Scientist: The target is a Myb/SANT-like domain-containing protein from Rhododendron: MASRPPPRHNWVQAEEILLISVLKSMVESQLWTTRSGHFRPSYLSYLKRIMDSDFPNAAIEEWHIEAKVKKWRRTCFIIVDLLDRPGFEWDASQNMVVAEDDVWTAFLQVNRQARVARDVQFPMLDDWRVCFIPPPDEPEE

The starting antibody Fv is: VH: EVKLVESGGGLVKPGGSLKLSCTASGIKSDSYSSSWVRQIPEKRLEWVASILPTGKTKYPDSVKGRFTISRDNVRNILYLQMSSLRSEDTALYYCARSLELLYWGQGTLVTVSS VL: DIVMTQAAFSNPVTLGTSASISCRSTKSLRLSKDLHLLYWYLQKPGQSPQLLIYQASYPVSGVPDRFSSSGSGTDFTLRISRVEAEDVGVYYCAQTLEYPYTFGGGTKLEIK

A model of the two together, with the target as the first chain:
């Protein structure tokens, strides 16, 4: 028997703003991350309590939060990888990855996961970099 | 290093008003929850206000309706507007950052006396 | 509101011996199996409070390993295994489980 997919939560901007701000605080404070950059156990319970306090009727569960954070992290890595490649640039006015159509077509033939970044705005990319991209080990000169 | 500096304390008569400010440096992100905590000398600490990144504010009943926490995102300044001040509001006022009150300033003294 | 209770003074201690500071809450501070939203602060004379222990069990970076915390639910203990002169001050427990956030009345550690 096929299992039913878990219920989804339809995230609104205010919920996303709170979630990303708490994540940034957790990373910057280092109270919630290990030395390897992973979150300590029970971090989802902490996030759920905060989300419930501000959005008591949203019925946000830990697995909604986990799915959202995983999707943000995955998308962040895709965008960072694209921007390191020739032909892809960041358009700061649109908050978009831009490239010629033939560059997109050729890249997506072998990297289909990157289609999530085509023609989509990412106003939170800087926030995602803070949360998911470790700082360099050595200062740049 | 994170550094928080409060200002705006002073002597005020009962029923008066005062606006406290807190500046922050050394913080890489300004998306934190921000709070005010006060301390009667050599006595308890009392949380008196928080503002969340969403703009929502929280207050205990002891100051609700009299105190307003706000921020200037352009200048990165936290404020506490205090009105209808009472003698029991006399305290050292600290600003603090994060939901877990990790970073504290040195405090600014508010004295409410006739 | 969650009331946090501490004795105002510890028994005075001899340098190099152990001290314990107790904190009790009127409601369980357990949010999940491994997470208690209880915090320990030290206020040294003339200074602002500084966080020592977060989430009941984790020391902040740079806190000496002679500081430890135990307890769960409503009863928590901060232990200092070899008290030094620099440990003098007032120790506060606090909860962030519910608004209003509340602090204990503080326990003053005195050296004999």
């Amino acid at each position: 028997m096929a299992s039913r997919p878990p219920p989804r939560h339809n995230w609104v901007q205010a919920e996303e703003i709170l979630l990303i701000s708490v994540l940034k605080s957790m990373v910057e404070s280092q109270l919630w991350t290990t030395r390897s950059g992973h979150f300590r156990p029970s971090y989802l319970s902490y996030l759920k309590r905060i989300m419930d306090s501000d959005f008591p009727n949203a019925a946000i569960e830990e697995w909604h939060i986990e799915a959202k954070v995983k999707k943000w992290r995955r998308t962040c890595f895709i965008i960072v990888d694209l921007l390191d490649r020739p032909g892809f640039e960041w358009d700061a006015s649109q908050n978009m990855v831009v490239a010629e159509d033939d560059v997109w077509t050729a890249f997506l033939q072998v990297n289909r996961q990157a289609r999530v970044a085509r023609d989509v705005q990412f106003p939170m990319l800087d926030d995602w970099r803070v949360c998911f991209i470790p700082p360099p080990d050595e200062p740049e000169e | 290093e994170v550094k928080l500096v409060e200002s705006g304390g002073g002597l005020v008569k009962p029923g008066g008003s005062l606006k406290l400010s807190c500046t922050a440096s050394g913080i890489k992100s300004d998306s934190y929850s921000s709070s005010w905590v006060r301390q009667i000398p050599e006595k308890r600490l009392e949380w008196v206000a928080s503002i969340l990144p969403t703009g929502k504010t929280k207050y205990p009943d002891s100051v609700k309706g009299r105190f307003t926490i706000s921020r200037d995102n352009v200048r990165n300044i936290l404020y506490l507007q205090m009105s209808s001040l009472r003698s029991e509001d006399t305290a050292l006022y600290y600003c603090a950052r994060s939901l877990e009150l990790l970073y504290w300033g040195q405090g600014t003294l508010v004295t409410v006396s006739s | 509101d969650i009331v946090m209770t501490q004795a105002a003074f510890s028994n005075p201690v001899t340098l190099g011996t152990s001290a314990s500071i107790s904190c009790r809450s009127t409601k369980s501070l357990r949010l999940s199996k491994d997470l208690h939203l209880l915090y320990w602060y030290l206020q040294k004379p003339g200074q602002s409070p500084q966080l020592l222990i977060y989430q009941a069990s984790y020391p902040v970076s740079g806190v000496p390993d002679r500081f430890s915390s135990s307890g769960s639910g409503t009863d928590f203990t901060l232990r200092i295994s070899r008290v030094e002169a620099e440990d003098v001050g007032v120790y506060y427990c606090a909860q962030t489980l519910e608004y209003p956030y509340t602090f204990g009345g503080g326990t003053k550690l005195e050296i004999k």

Colleague: Every structure and binding outcome here is predicted rather than measured.

Scientist: Numbering sequentially along the heavy chain (HC) and light chain (LC), what happens with LC aspartate 34 to asparagine and leucine 35 to methionine?

Colleague: Predicted binding is far weaker. LC Leu35 originally rests against target Trp32, Ser42 and Tyr46, while LC Asp34 only grazes Ser42. The variant cannot be placed reliably on the target, so its contacts offer no explanation. The starting design remains the baseline.

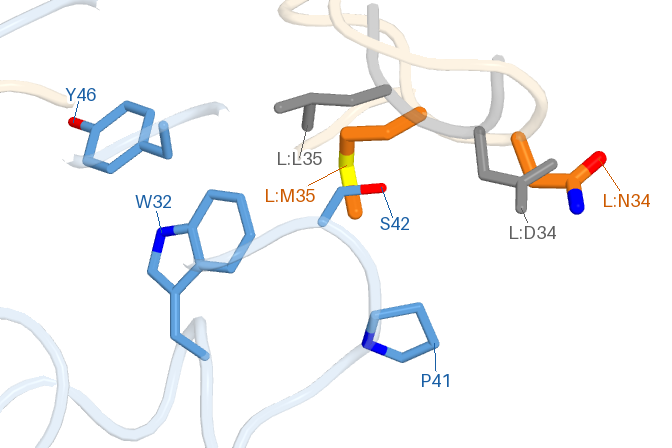
LC aspartate 34 to asparagine and leucine 35 to methionine, with old side chains gray, new ones orange, and target Trp32, Ser42 and Tyr46 blue. Only one of the repeated predictions is pictured each time, with dashes for its possible hydrogen bonds; the text counts only contacts that most of the models share.

Scientist: What about HC leucine 52 to tyrosine with LC leucine 35 to glutamate?

Colleague: Predicted affinity increases, making this the baseline. HC Tyr52 lies against target Leu18 and Asp54, where leucine hardly reached Asp54. LC Glu35 trades contact with target Trp32 and Tyr46 for a salt bridge to Arg40. Either the fuller packing or the charge pairing could be responsible.

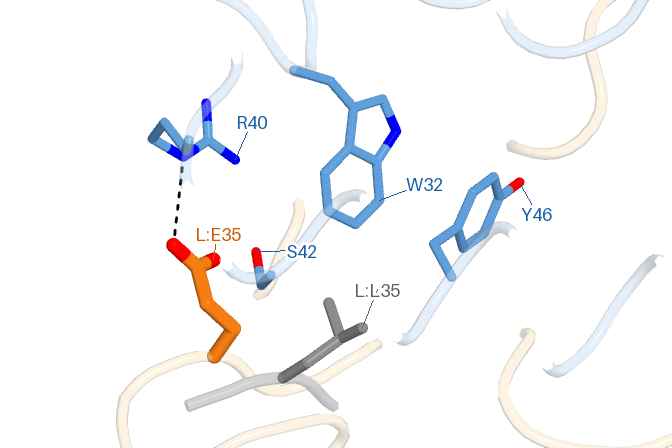
LC leucine 35 to glutamate, beside target Trp32, Arg40, Ser42 and Tyr46.

Scientist: And HC tyrosine 52 to leucine, proline 53 to threonine, threonine 54 to tryptophan and glutamate 100 to leucine?

Colleague: That design is predicted to bind far more weakly and is dropped. In the baseline, HC residues 52 to 54 cover target Leu18, Ser21 and Asp54, and HC Glu100 hydrogen-bonds to target Trp32. No dependable arrangement emerges afterward, so no single change can be blamed.

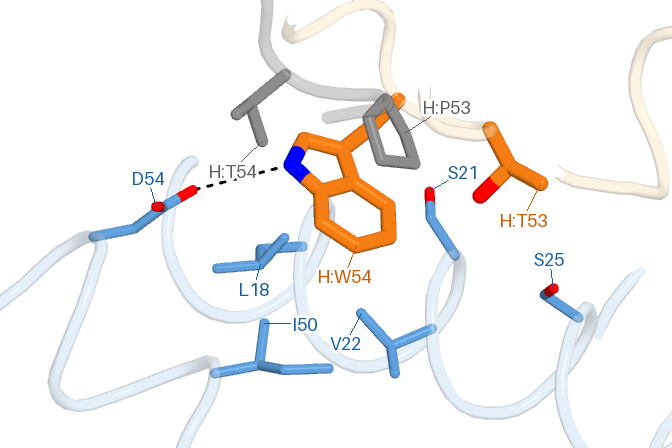
HC proline 53 to threonine and threonine 54 to tryptophan, near target Leu18, Ser21 and Asp54.

Scientist: How does HC tyrosine 52 to arginine fare alone?

Colleague: Predicted binding is stronger, and arginine is carried forward. It gives up tyrosine's contact with target Leu18 but stays against Asp54 and adds a salt bridge there. Opposite charges probably explain the gain, though HC Ser31 also picks up contact with target Lys24.

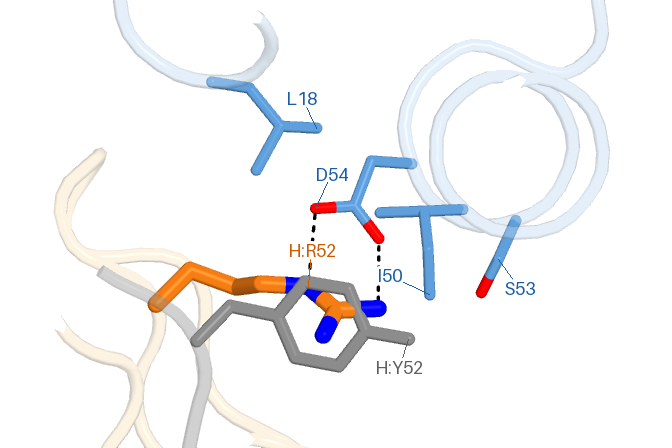
HC tyrosine 52 to arginine, with target Leu18, Ile50 and Asp54.

Scientist: The next step combines HC arginine 52 to phenylalanine with LC serine 32 to histidine, leucine 37 to valine and tyrosine 58 to glutamate. What follows?

Colleague: Predicted affinity decreases sharply, so the baseline holds. HC Phe52 reaches target Leu18 but cannot make the Asp54 salt bridge. The shorter LC Val37 loses target Trp32 and only brushes Tyr46. LC His32 meets target Pro41 and Ser42, and LC Glu58 pairs with target Arg40, but these additions apparently cannot compensate.

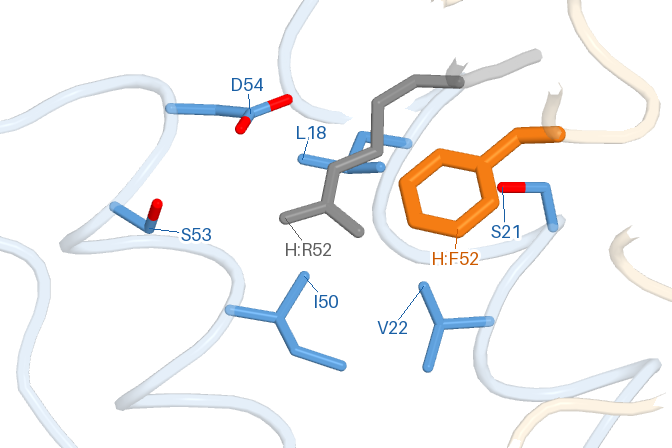
HC arginine 52 to phenylalanine, near target Leu18, Ile50 and Asp54.

Scientist: What does LC serine 32 to alanine do?

Colleague: Predicted binding is essentially unchanged. Both side chains just skim target Ser42 and Ser45, suggesting the hydroxyl contributes little. Serine stays.

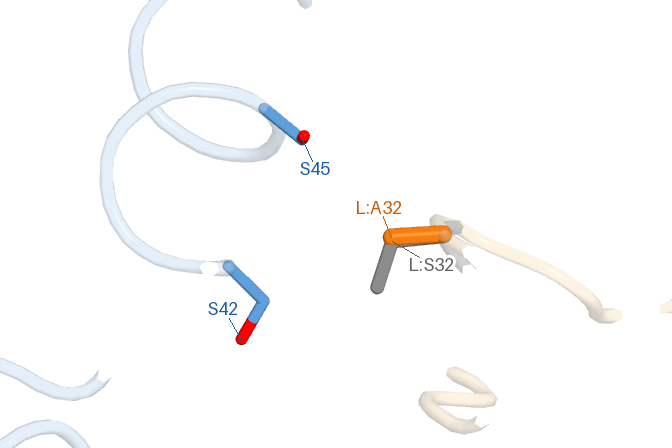
LC serine 32 to alanine, beside target Ser42 and Ser45.

Scientist: And HC tyrosine 32 to glutamine with LC glutamine 55 to valine?

Colleague: Predicted binding is reduced, and neither is kept. HC Gln32 hydrogen-bonds to target Ser25 but loses tyrosine's packing and hydrogen bond with Glu28. LC Val55 still touches target Trp32, but its nonpolar side chain cannot reproduce glutamine's hydrogen bonds to target Arg40 and the Leu31 backbone. The LC Glu35 salt bridge also disappears, so lost polar contacts are a plausible cause.

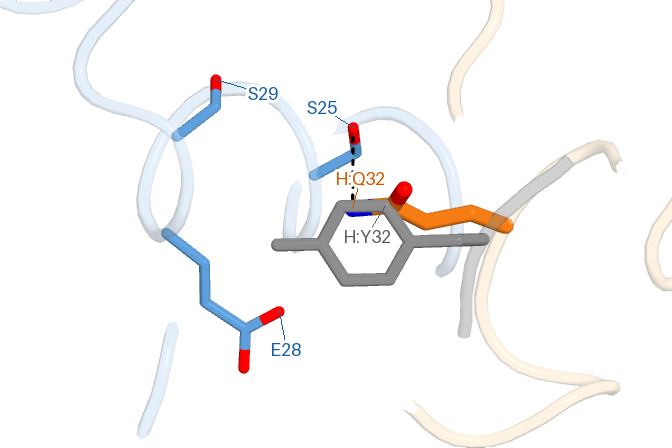
HC tyrosine 32 to glutamine, with target Ser25, Glu28 and Ser29.

Scientist: What about HC glutamate 100 to methionine?

Colleague: Predicted binding is much weaker, so glutamate remains. HC Glu100 nestles against target Leu31, Trp32 and Tyr46 and hydrogen-bonds to Trp32. Methionine retains only the Leu31 contact, and LC Leu31 and Leu37 also lose touch with target Trp32. Although this patch is largely hydrophobic, it seems to favor a good acceptor for the tryptophan's ring NH.

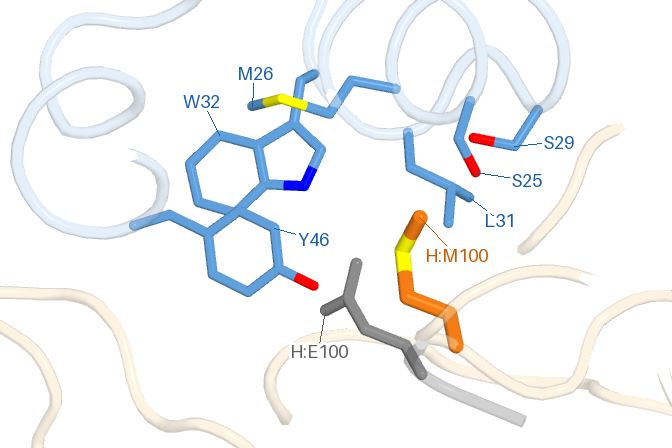
HC glutamate 100 to methionine, among target Leu31, Trp32 and Tyr46.

Scientist: How about HC serine 31 to histidine, tyrosine 32 to aspartate, proline 53 to valine and threonine 57 to glutamate?

Colleague: This design is predicted to bind more tightly and becomes the baseline. HC Val53 extends proline's contact with target Ser21 to the hydrophobic Ile17 and Leu18. HC Asp32 leaves target Glu28, settles against Ser21 and Val22, and hydrogen-bonds to Ser25. HC His31 loses serine's hydrogen bond to target Lys24, while HC position 57 has no consistent contact before or after. Better coverage of this helix may explain the gain, but no change is isolated.

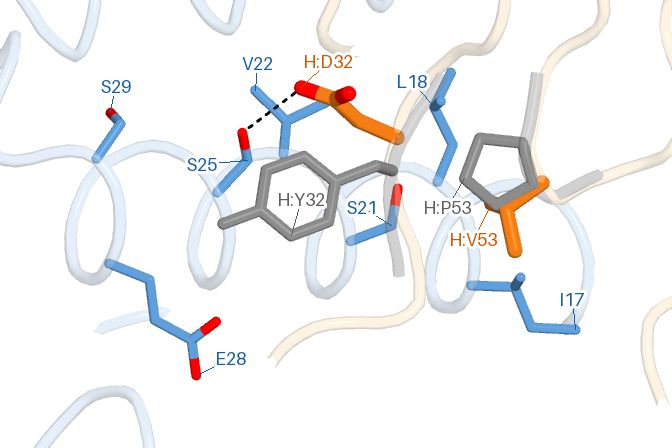
HC tyrosine 32 to aspartate and proline 53 to valine, along target Ile17, Leu18, Ser21, Val22 and Ser25.

Scientist: What comes of HC histidine 31 to arginine, threonine 54 to isoleucine and leucine 102 to phenylalanine, plus LC leucine 97 to phenylalanine?

Colleague: Predicted affinity stays about level, and the baseline stands. HC Arg31 forms a salt bridge with target Glu28 but sits near the like-charged Lys24. HC Ile54 spreads beyond target Leu18 to Ala14, Ile17 and Phe55, HC Phe102 adds target Ser29, and LC Phe97 preserves the contacts with target Arg49. LC Thr96 loses its backbone hydrogen bond to that arginine. Gains and costs may cancel.

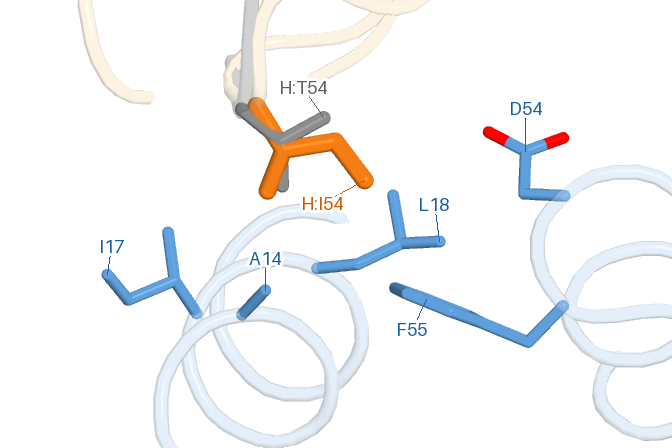
HC threonine 54 to isoleucine, near target Ala14, Ile17, Leu18 and Phe55.

Scientist: And HC serine 29 to isoleucine, with LC leucine 31 to tyrosine, tyrosine 54 to glycine and tyrosine 99 to phenylalanine?

Colleague: Predicted binding is about the same, so none is adopted. LC Tyr31 adds contact with target Trp32 and a hydrogen bond to Ser42. Perhaps offsetting that, HC Ile29 loses the hydrogen bond to target Glu28, LC Gly54 scarcely reaches target Leu31, and LC Phe99 loses a faint contact with target Ser53.

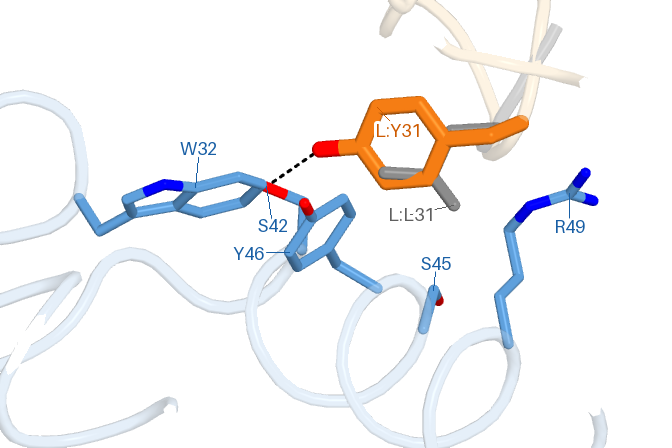
LC leucine 31 to tyrosine, with target Trp32, Ser42, Tyr46 and Arg49.

Scientist: What happens with HC lysine 58 to histidine?

Colleague: Predicted affinity hardly moves. Lysine has no lasting target contact, and histidine only brushes target Ser53 and Asp54, consistent with a peripheral position. Lysine stays.

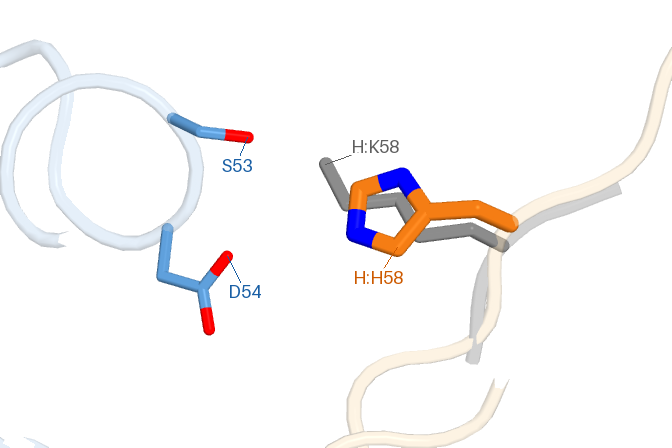
HC lysine 58 to histidine, near target Ser53 and Asp54.

Scientist: And LC serine 32 to alanine on this baseline?

Colleague: Again, predicted binding is effectively unchanged. Either residue sits at the fringe of target Ser42 and Ser45, and serine is retained.

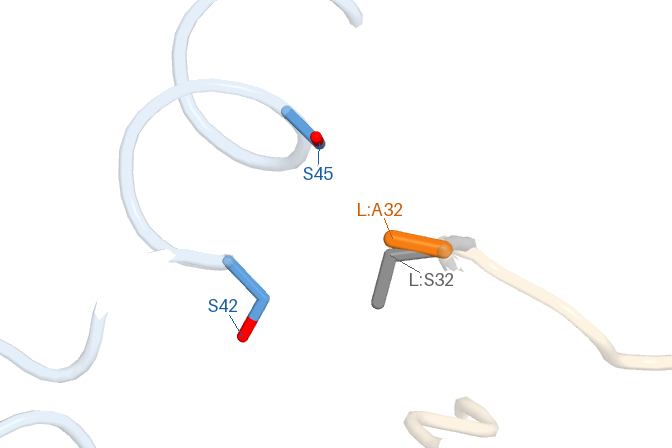
LC serine 32 to alanine, with target Ser42 and Ser45.

Scientist: What about LC threonine 96 to glutamate?

Colleague: This step leaves predicted binding about the same and is not kept. Threonine's backbone hydrogen-bonds to target Arg49, whereas glutamate makes no stable contact despite its complementary charge. That bond also vanishes in the previous two steps without evident cost, so it appears dispensable.

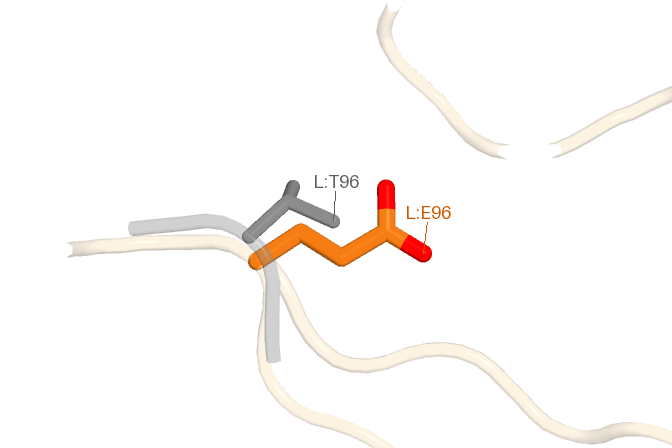
LC threonine 96 to glutamate, with no target residue near enough to show.

Scientist: Which design comes out best overall?

Colleague: The one carrying HC His31, Asp32, Arg52, Val53 and Glu57 with LC Glu35. It is predicted to bind far more tightly than the start, with a confidently modelled interface: VH: EVKLVESGGGLVKPGGSLKLSCTASGIKSDHDSSSWVRQIPEKRLEWVASIRVTGKEKYPDSVKGRFTISRDNVRNILYLQMSSLRSEDTALYYCARSLELLYWGQGTLVTVSS VL: DIVMTQAAFSNPVTLGTSASISCRSTKSLRLSKDEHLLYWYLQKPGQSPQLLIYQASYPVSGVPDRFSSSGSGTDFTLRISRVEAEDVGVYYCAQTLEYPYTFGGGTKLEIK

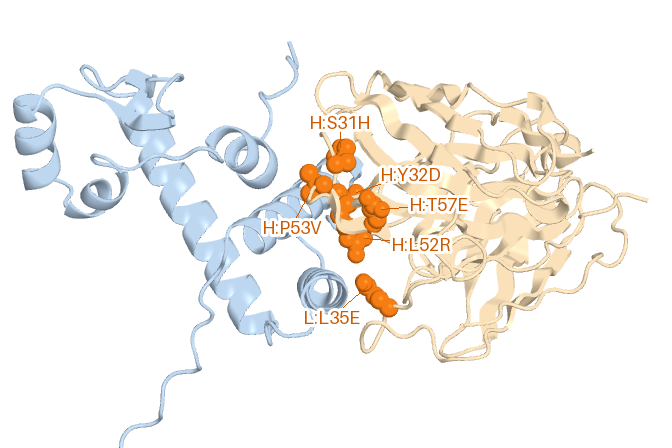
The final complex, with the target pale blue, the binder pale orange and side chains differing from the start as orange spheres.

Scientist: So what does this target want from a binder?

Colleague: The predictions favor a positive side chain at HC 52, facing target Asp54. They also favor glutamate over methionine at HC 100, near target Trp32, although that contact is not a steady feature of the final model. Both preferences rest on single changes.

Combined changes suggest a compact hydrophobic residue at HC 53 against target Ile17 and Leu18, and a short hydrogen-bonding one at HC 32 beside target Ser25. Around target Arg40, they favor an acidic LC 35 and a polar LC 55. LC Leu31 and Leu37 supply nonpolar packing against target Tyr46 and Arg49.

The predictions argue against nonpolar replacements for HC Arg52 or Glu100 and, less certainly, LC Gln55. Designs with extra bulk at HC 54, HC 102 or LC 31 touch more of the target without stronger predicted binding.